Client: The target is a bacterial ferredoxin.

Target sequence: MAYVVTEICVDCKYTSCAAVCPVEAFHEAPDTLYIDPDTCIDCNACQYECPIDAIFPDYDVPEKHKPSIEVNAKEANKFPVIVTTKPPLKGAKCSDPSK

Starting minibinder sequence: GFESIEEIAQFVSERIKEAEPKNDEEFWEALRKAMREGEKAIAELLKGAKAKEKSKAIKEMYDNLPKEIREAIPEVVKRRRAKKQG

Computed backbone of the complex, before any changes:
């Protein structure tokens, strides 16, 4: 069981979730973040931190976002670990209404 | 119930030790289970608090775990990653 970053994060890429992860489970892709499910310790800190509700425990991922479970597992280790806060991307595809 | 983050951290550490994990996989599963229990305790202790206060409290609980547990975690991660390479 692990937490999952869904495609809601794509092009928004808020990173405060990575900064609170005690085990450094977050990996930074160019336009999104991924959680390594083998590293995640189920503490829920990241879900509390995400301003756009992009992060869910794998048992509570909305149906249309369920493919993200496997995507995080396959993709996370292809990218470097991120542990610090960076400015969000807020790109054109970011669905965050506050952008 | 618990009255401080430090009490919850002590509770989490005792749950991990009670599991008597014999290898990295058992340690990781004991840690996950204990962290889920700790998060529930924090949510109850800080019932009504804002999300950022709860996330900060979870980080504080983790930082208050015994040093031997906190130092074991990155070593287990390293060994798990090495297995993926081999």
């Amino acid at each position: 069981m692990a937490y999952v970053v869904t495609e809601i994060c794509v092009d928004c890429k808020y990173t405060s979730c990575a900064a609170v992860c005690p085990v450094e489970a977050f990996h930074e892709a160019p336009d999104t973040l991924y959680i390594d499910p083998d590293t995640c310790i189920d503490c829920n800190a990241c879900q509390y931190e995400c301003p756009i509700d992009a992060i869910f425990p794998d048992y509570d991922v909305p149906e249309k976002h369920k493919p993200s479970i496997e995507v995080n597992a396959k993709e996370a280790n292809k990218f470097p670990v991120i542990v610090t806060t960076k400015p969000p991307l807020k790109g054109a595809k970011c669905s965050d209404p506050s952008k | 119930g618990f009255e401080s983050i430090e009490e919850i951290a002590q509770f989490v550490s005792e749950r991990i030790k009670e599991a008597e994990p014999k290898n990295d996989e058992e340690f990781w599963e004991a840690l996950r289970k204990a962290m889920r229990e700790g998060e529930k305790a924090i949510a109850e202790l800080l019932k009504g608090a804002k999300a950022k206060e709860k996330s900060k409290a979870i980080k504080e609980m983790y930082d208050n775990l015994p040093k031997e547990i906190r130092e074991a975690i990155p070593e287990v991660v390293k060994r798990r990653r090495a297995k993926k390479q081999g």

Consultant: However plausible they seem, the structures and binding effects here are all computed predictions, not measurements.

Client: The starting design is our first template, meaning the best design so far. With A51S and K67P, how would a candidate fare against it?

Consultant: It is predicted to be on par, so the template stays. On binder helix 3, serine 51 rests against target Y48 as alanine does. Position 67, on helix 4, has no steady target contact either way.

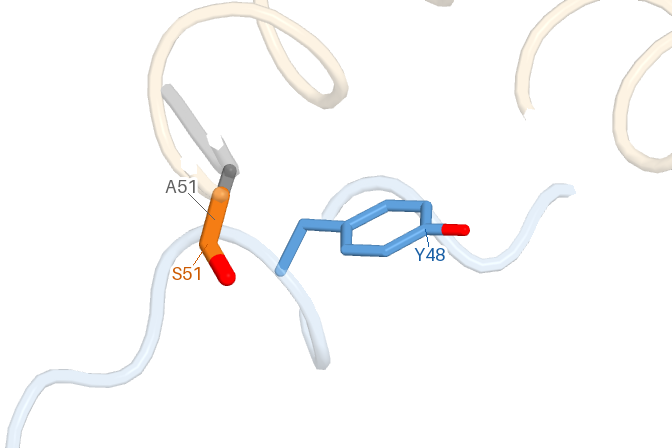
A51S beside target Y48, with the old side chain gray, the new one orange and target residues blue. In every panel, a dashed line is a polar contact in that particular model; the text follows the consensus of the predictions, so the two can differ.

Client: Is the K54I version a better binder than the template?

Consultant: No, the predictions put them level, and K54 stays. Both side chains lie against target Y48 from helix 3, suggesting that isoleucine can stand in for lysine's hydrocarbon stem and that the charge is dispensable.

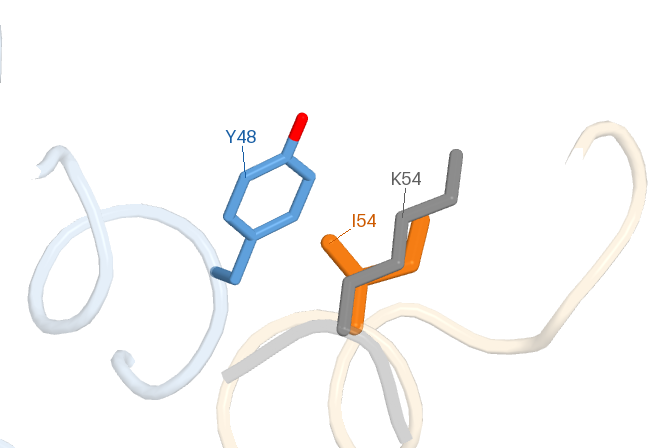
K54I beside target Y48.

Client: Do E39Y, R80Y and K84R weaken the interaction?

Consultant: Yes, predicted binding falls sharply. In the template, E39 on helix 2 hydrogen-bonds to target N44 and Y48, while R80 and K84 on helix 4 form salt bridges with target D38. The candidate has no reliable placement, so its contacts cannot single out a cause.

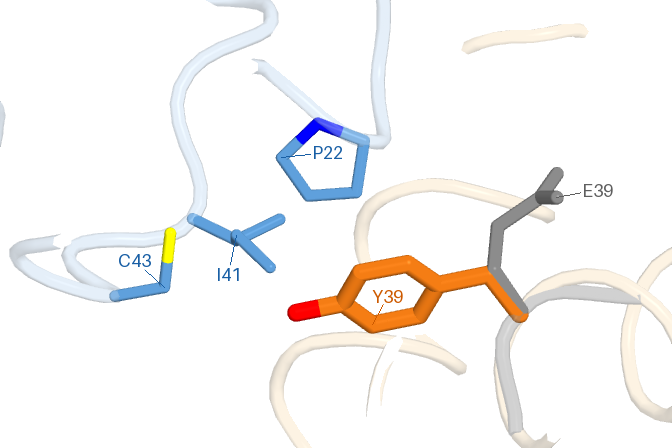
E39Y near target P22, I41 and C43, with the old binder laid onto the new pose.

Client: How would a candidate carrying E39M, A51S and M61F fare?

Consultant: Far worse, by prediction, with no dependable bound arrangement. Methionine cannot reproduce the hydrogen bonds of binder E39, and A51S appears tolerated in the first candidate. But binder M61, which has no steady target contact, might matter for supporting helix 3.

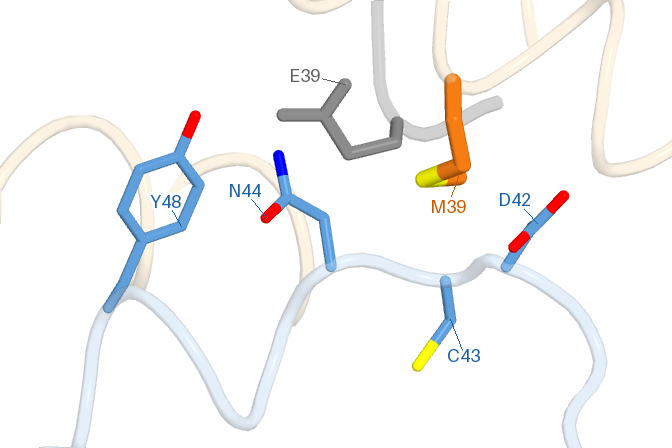
E39M near target D42, C43, N44 and Y48.

Client: Does the version with E39N, K54T and Y62K bind better?

Consultant: No, it is predicted to be a much poorer binder, and its position on the target is uncertain. The template's Y62, on helix 3, covers target P22, V23 and I41. Lysine probably suits that nonpolar patch badly, though shortening binder residues 39 and 54 could also hurt.

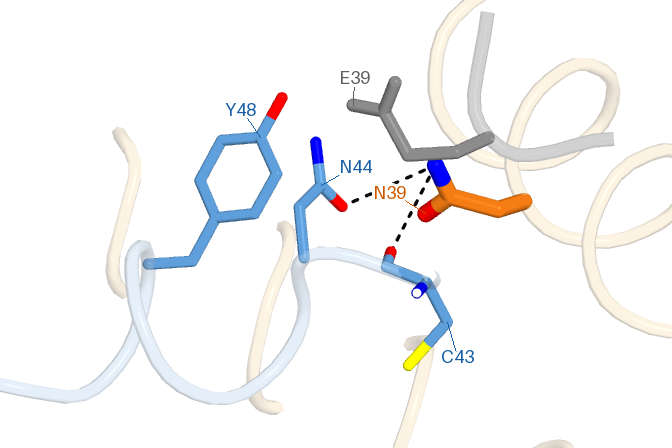
E39N near target C43, N44 and Y48.

Client: Do R36K, K54R and Y62R loosen the binder's hold?

Consultant: Yes, modelled binding is far weaker, even with binder E39 intact, and no trustworthy pose emerges. Arginine 62 may bring charge to the nonpolar patch, while lysine may alter the salt bridge from R36, on helix 2, to target D42. Neither explanation is isolated.

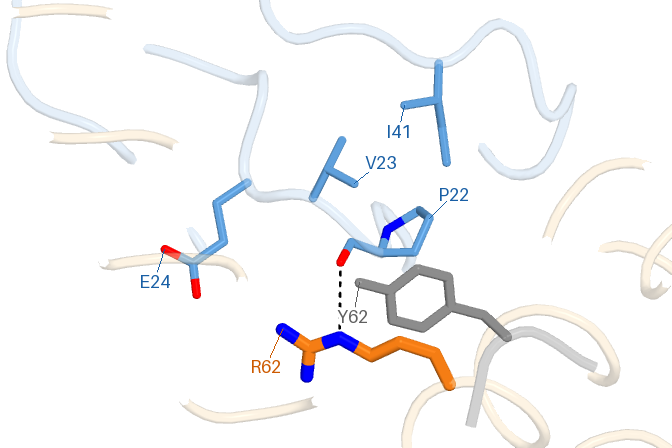
Y62R near target P22, V23, E24 and I41.

Client: Were the binder to carry R32V, how would it compare?

Consultant: It is expected to match the template, which keeps R32. From helix 2, arginine hydrogen-bonds to the backbone of target P37 and C40. Valine gives up those bonds but still touches target I41 and adds D42, so close packing may compensate.

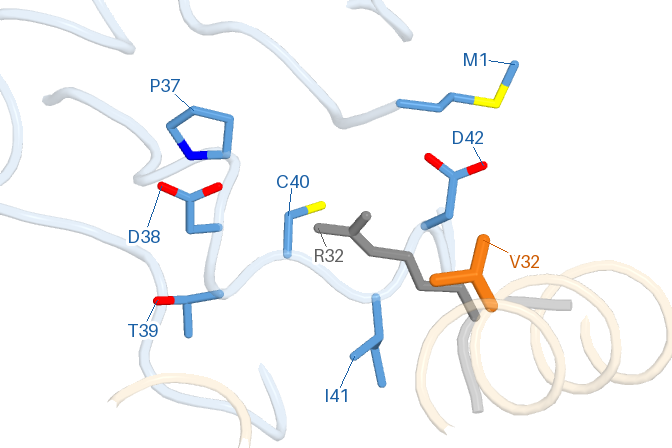
R32V near target P37, C40, I41 and D42.

Client: Is a candidate with R32W and R36N the better binder?

Consultant: No, it is computed to be far poorer. Tryptophan stays against target I41 without the backbone bonds, and asparagine replaces the salt bridge to target D42 with a hydrogen bond. Since valine loses those backbone bonds harmlessly, tryptophan's bulk or the missing charge at 36 is a likelier cause.

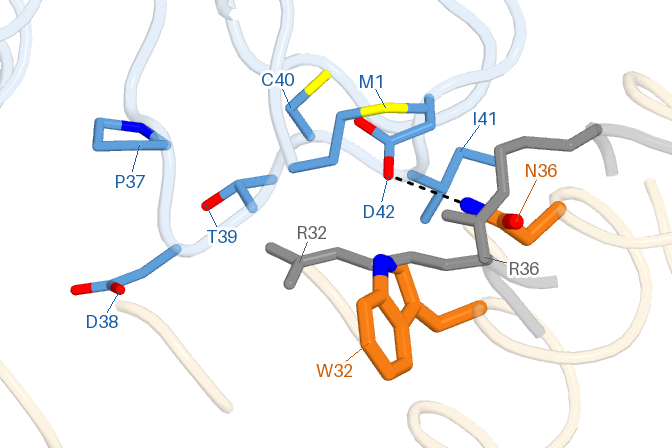
R32W and R36N near target M1, P37, C40, I41 and D42.

Client: Do E39Q and K54R weaken the interaction?

Consultant: Yes, the predicted loss is large, with no reliable binding geometry. Glutamine is about glutamate's size, so binder position 39 may need its carboxylate to engage target N44 and Y48. Arginine 54 could also interfere beside that tyrosine.

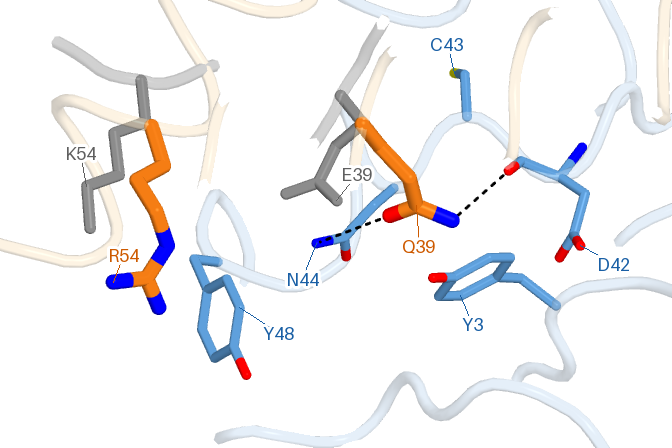
E39Q and K54R near target D42, C43, N44 and Y48.

Client: How would the binder fare with A51G, S55A and R81K?

Consultant: Better, the predictions say, and this candidate becomes the template. On helix 4, R81 only grazes the target, whereas lysine forms a salt bridge with target D36 and a hydrogen bond to target N77. On helix 3, glycine 51 nearly loses touch with target Y48, and alanine 55 stays against target A45 and E49 without serine's hydrogen bond. The new charge pair is a plausible benefit, but no substitution can be credited alone.

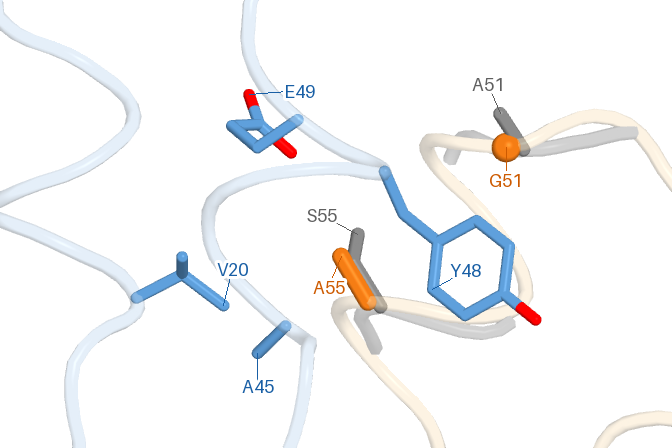
S55A and A51G near target V20, A45, Y48 and E49.

Client: Is the K54F version better than this new template?

Consultant: No, its predicted binding is far worse. Phenylalanine still meets target Y48, but binder E39 loses contact with target C43, and binder R32 loses its backbone bonds. As isoleucine is tolerated here, the large ring may be shifting the interface.

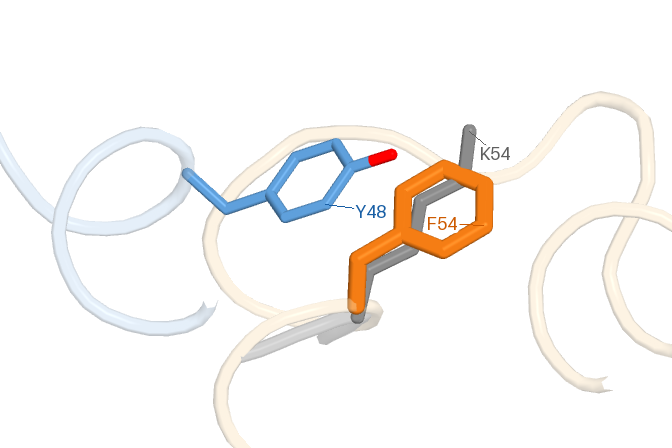
K54F beside target Y48.

Client: Does V77I weaken the interaction?

Consultant: No, the modelled interaction tightens, and V77I joins the template. On helix 4, valine touches target T39, while the longer isoleucine also reaches target V23, probably filling a nonpolar gap. Binder W28 gains contact with target D38 and C40, although binder R32 and R80 lose their bonds to the target backbone.

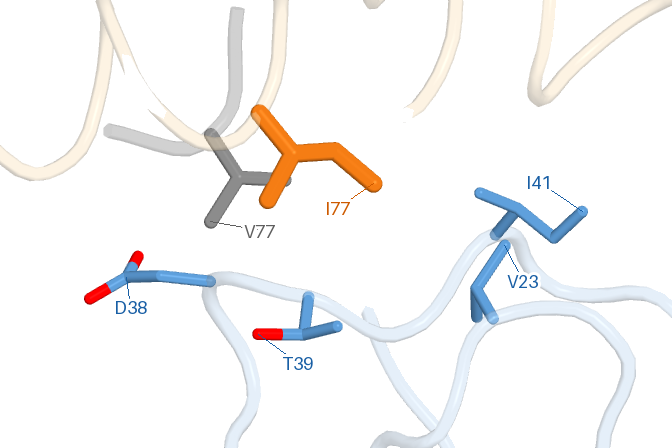
V77I near target V23, D38, T39 and I41.

Client: With R36Y and E39I, how would the binder compare?

Consultant: It is predicted to fare far worse. Tyrosine 36 has no steady contact, forfeiting the salt bridge to target D42. Isoleucine 39 touches target C43 and N44 but cannot hydrogen-bond to N44 or Y48. Either polar loss could matter.

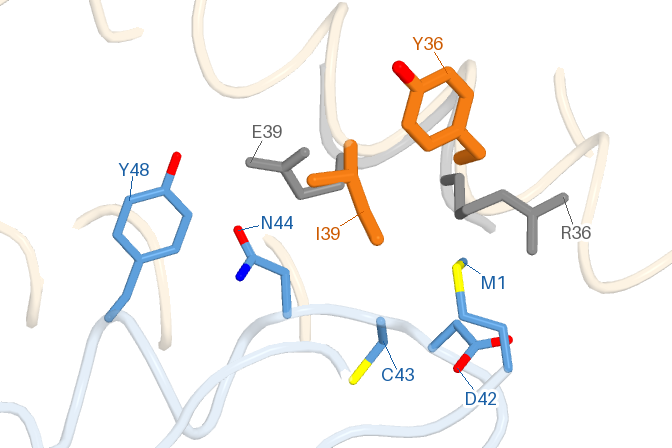
E39I and R36Y near target D42, C43, N44 and Y48.

Client: Do K54I and D63F make a better binder?

Consultant: No, they are computed to leave it on par, so the template stays. Isoleucine again preserves contact with target Y48. On helix 3, D63 has no steady partner, whereas phenylalanine meets target P22 as binder K59 moves from there to target A19 and V20. This may be an even exchange.

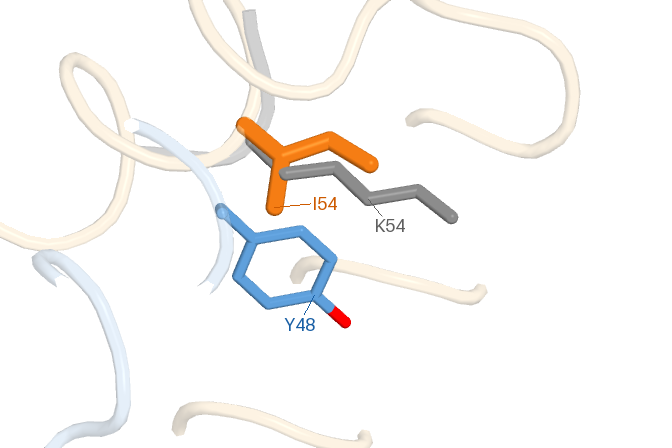
K54I beside target Y48.

Client: Does E39I alone weaken the interaction?

Consultant: Yes, predicted binding drops steeply. Isoleucine remains against target C43 and N44, but the hydrogen bonds to target N44 and Y48 vanish, and binder R36 fits less closely against target D42. This isolates position 39 and suggests that nonpolar contact cannot replace glutamate's polar bonds.

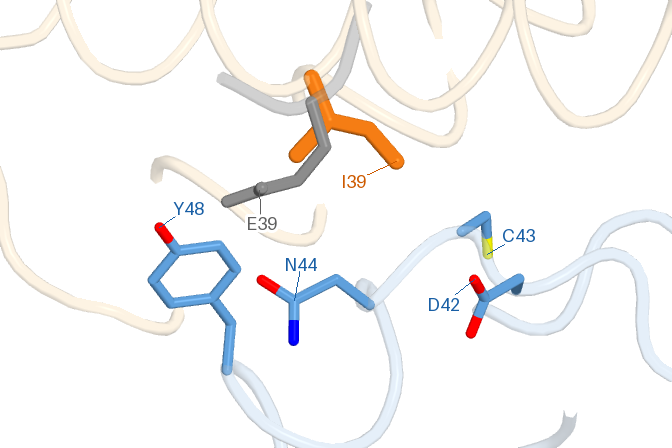
E39I near target D42, C43, N44 and Y48.

Client: How would a candidate with K52Q, I58V and Y62N fare?

Consultant: Far worse, according to the predictions. All three sit on helix 3. Glutamine loses K52's salt bridge to target E49, while valine keeps I58's partners, target C43, A45 and Y48. Asparagine 62 retains target P22 but no longer reaches V23 or I41. Uncovering that patch is a plausible cost, as is the lost charge pair.

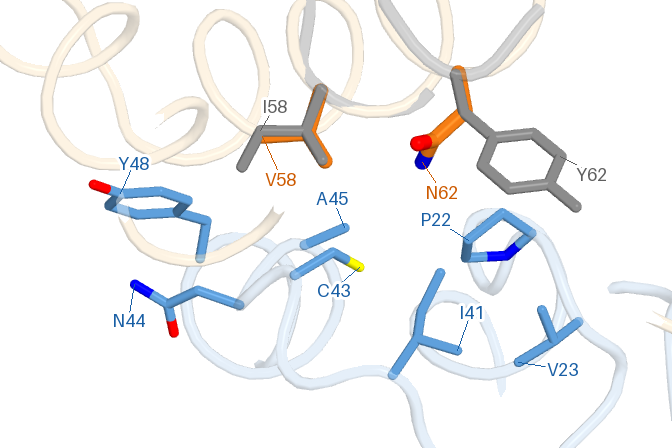
I58V and Y62N near target P22, V23, I41, C43, A45 and Y48.

Client: Is the K78A version a better binder?

Consultant: No, it is expected to bind about equally, and K78 stays. Neither side chain at this helix 4 position steadily touches the target, which probably explains the indifference.

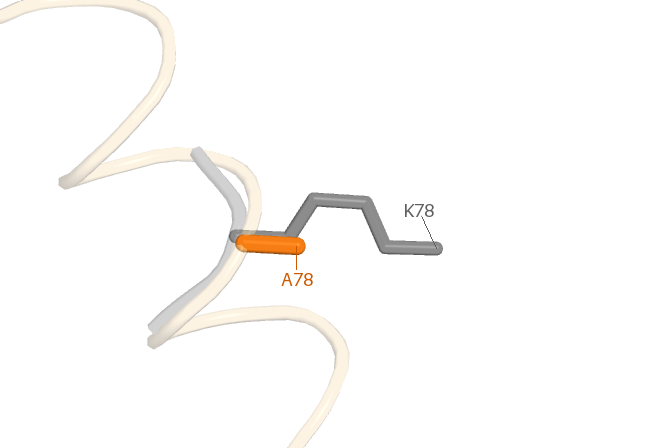
K78A, with no target residue close enough to be drawn.

Client: Do E39K, K52R and I73V weaken the interaction?

Consultant: Yes, the computed loss is large. Lysine 39 bonds to target Y3 and D42 instead of N44 and Y48. Arginine 52 loses the salt bridge to target E49, and position 73 on helix 4 only skims target V23 either way. Lysine's new bonds apparently cannot offset the combined losses.

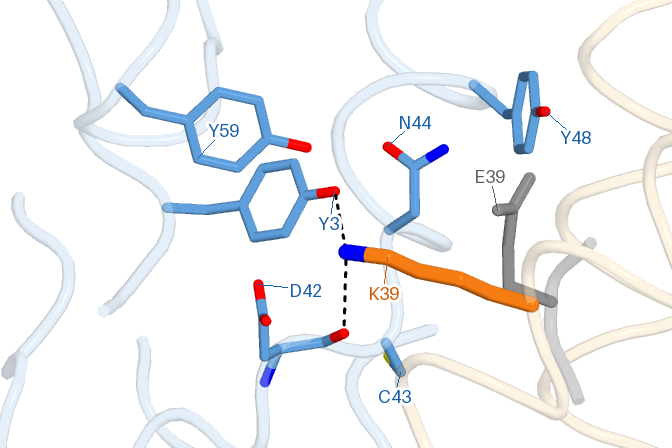
E39K near target Y3, D42, N44 and Y48.

Client: Were the binder to carry W28M and D63F, how would it fare?

Consultant: It is predicted to bind better, and both substitutions enter the template. On helix 2, tryptophan lies along target D38 through I41, a loop that methionine only brushes. Binder R32 regains its backbone bonds to target P37 and C40, phenylalanine 63 meets target P22, and binder A55 shifts from target E49 to V20. The slimmer methionine may let the helices settle differently. D63F brings no gain alongside K54I, but W28M is never tried alone, so the credit stays with the pair.

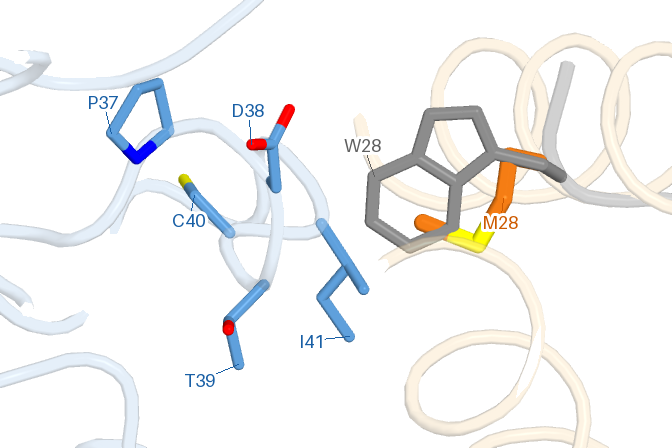
W28M near target P37, D38, T39, C40 and I41.

Client: Which design is best overall?

Consultant: That latest template, which carries W28M, A51G, S55A, D63F, V77I and R81K. It is predicted to bind far better than the start, with a confidently modelled interface.

Final sequence: GFESIEEIAQFVSERIKEAEPKNDEEFMEALRKAMREGEKAIAELLKGAKGKEKAKAIKEMYFNLPKEIREAIPEVIKRRKAKKQG

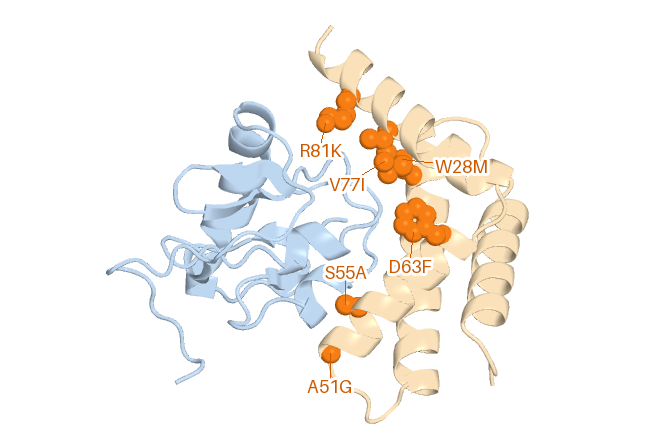
The final complex, with the target pale blue, the binder pale orange and side chains that differ from the start as orange spheres.

Client: What does this target want from a binder?

Consultant: The predictions favor a nonpolar center bordered by well-placed polar groups. Binder L31 and M35 cover target I41, and binder I58 sits against target C43, A45 and Y48. Binder Y62 spans target P22, V23 and I41, with F63 adding contact nearby. At binder position 77, isoleucine is favored over valine, probably because it reaches target V23.

Around that center, they favor glutamate at binder position 39, hydrogen-bonded to target N44 and Y48. Positive side chains face the target's acidic loop: binder R36 pairs with target D42, K81 with target D36, and K84 with target D38. There is some latitude elsewhere, since the binder tolerates valine at 32, isoleucine at 54 and alanine at 78, and the best design has smaller residues at 28, 51 and 55.

They argue against replacing binder E39, as every candidate doing so fares far worse, and against phenylalanine at 54. Replacing binder R36 or Y62 also looks costly, although that evidence comes only from combined substitutions.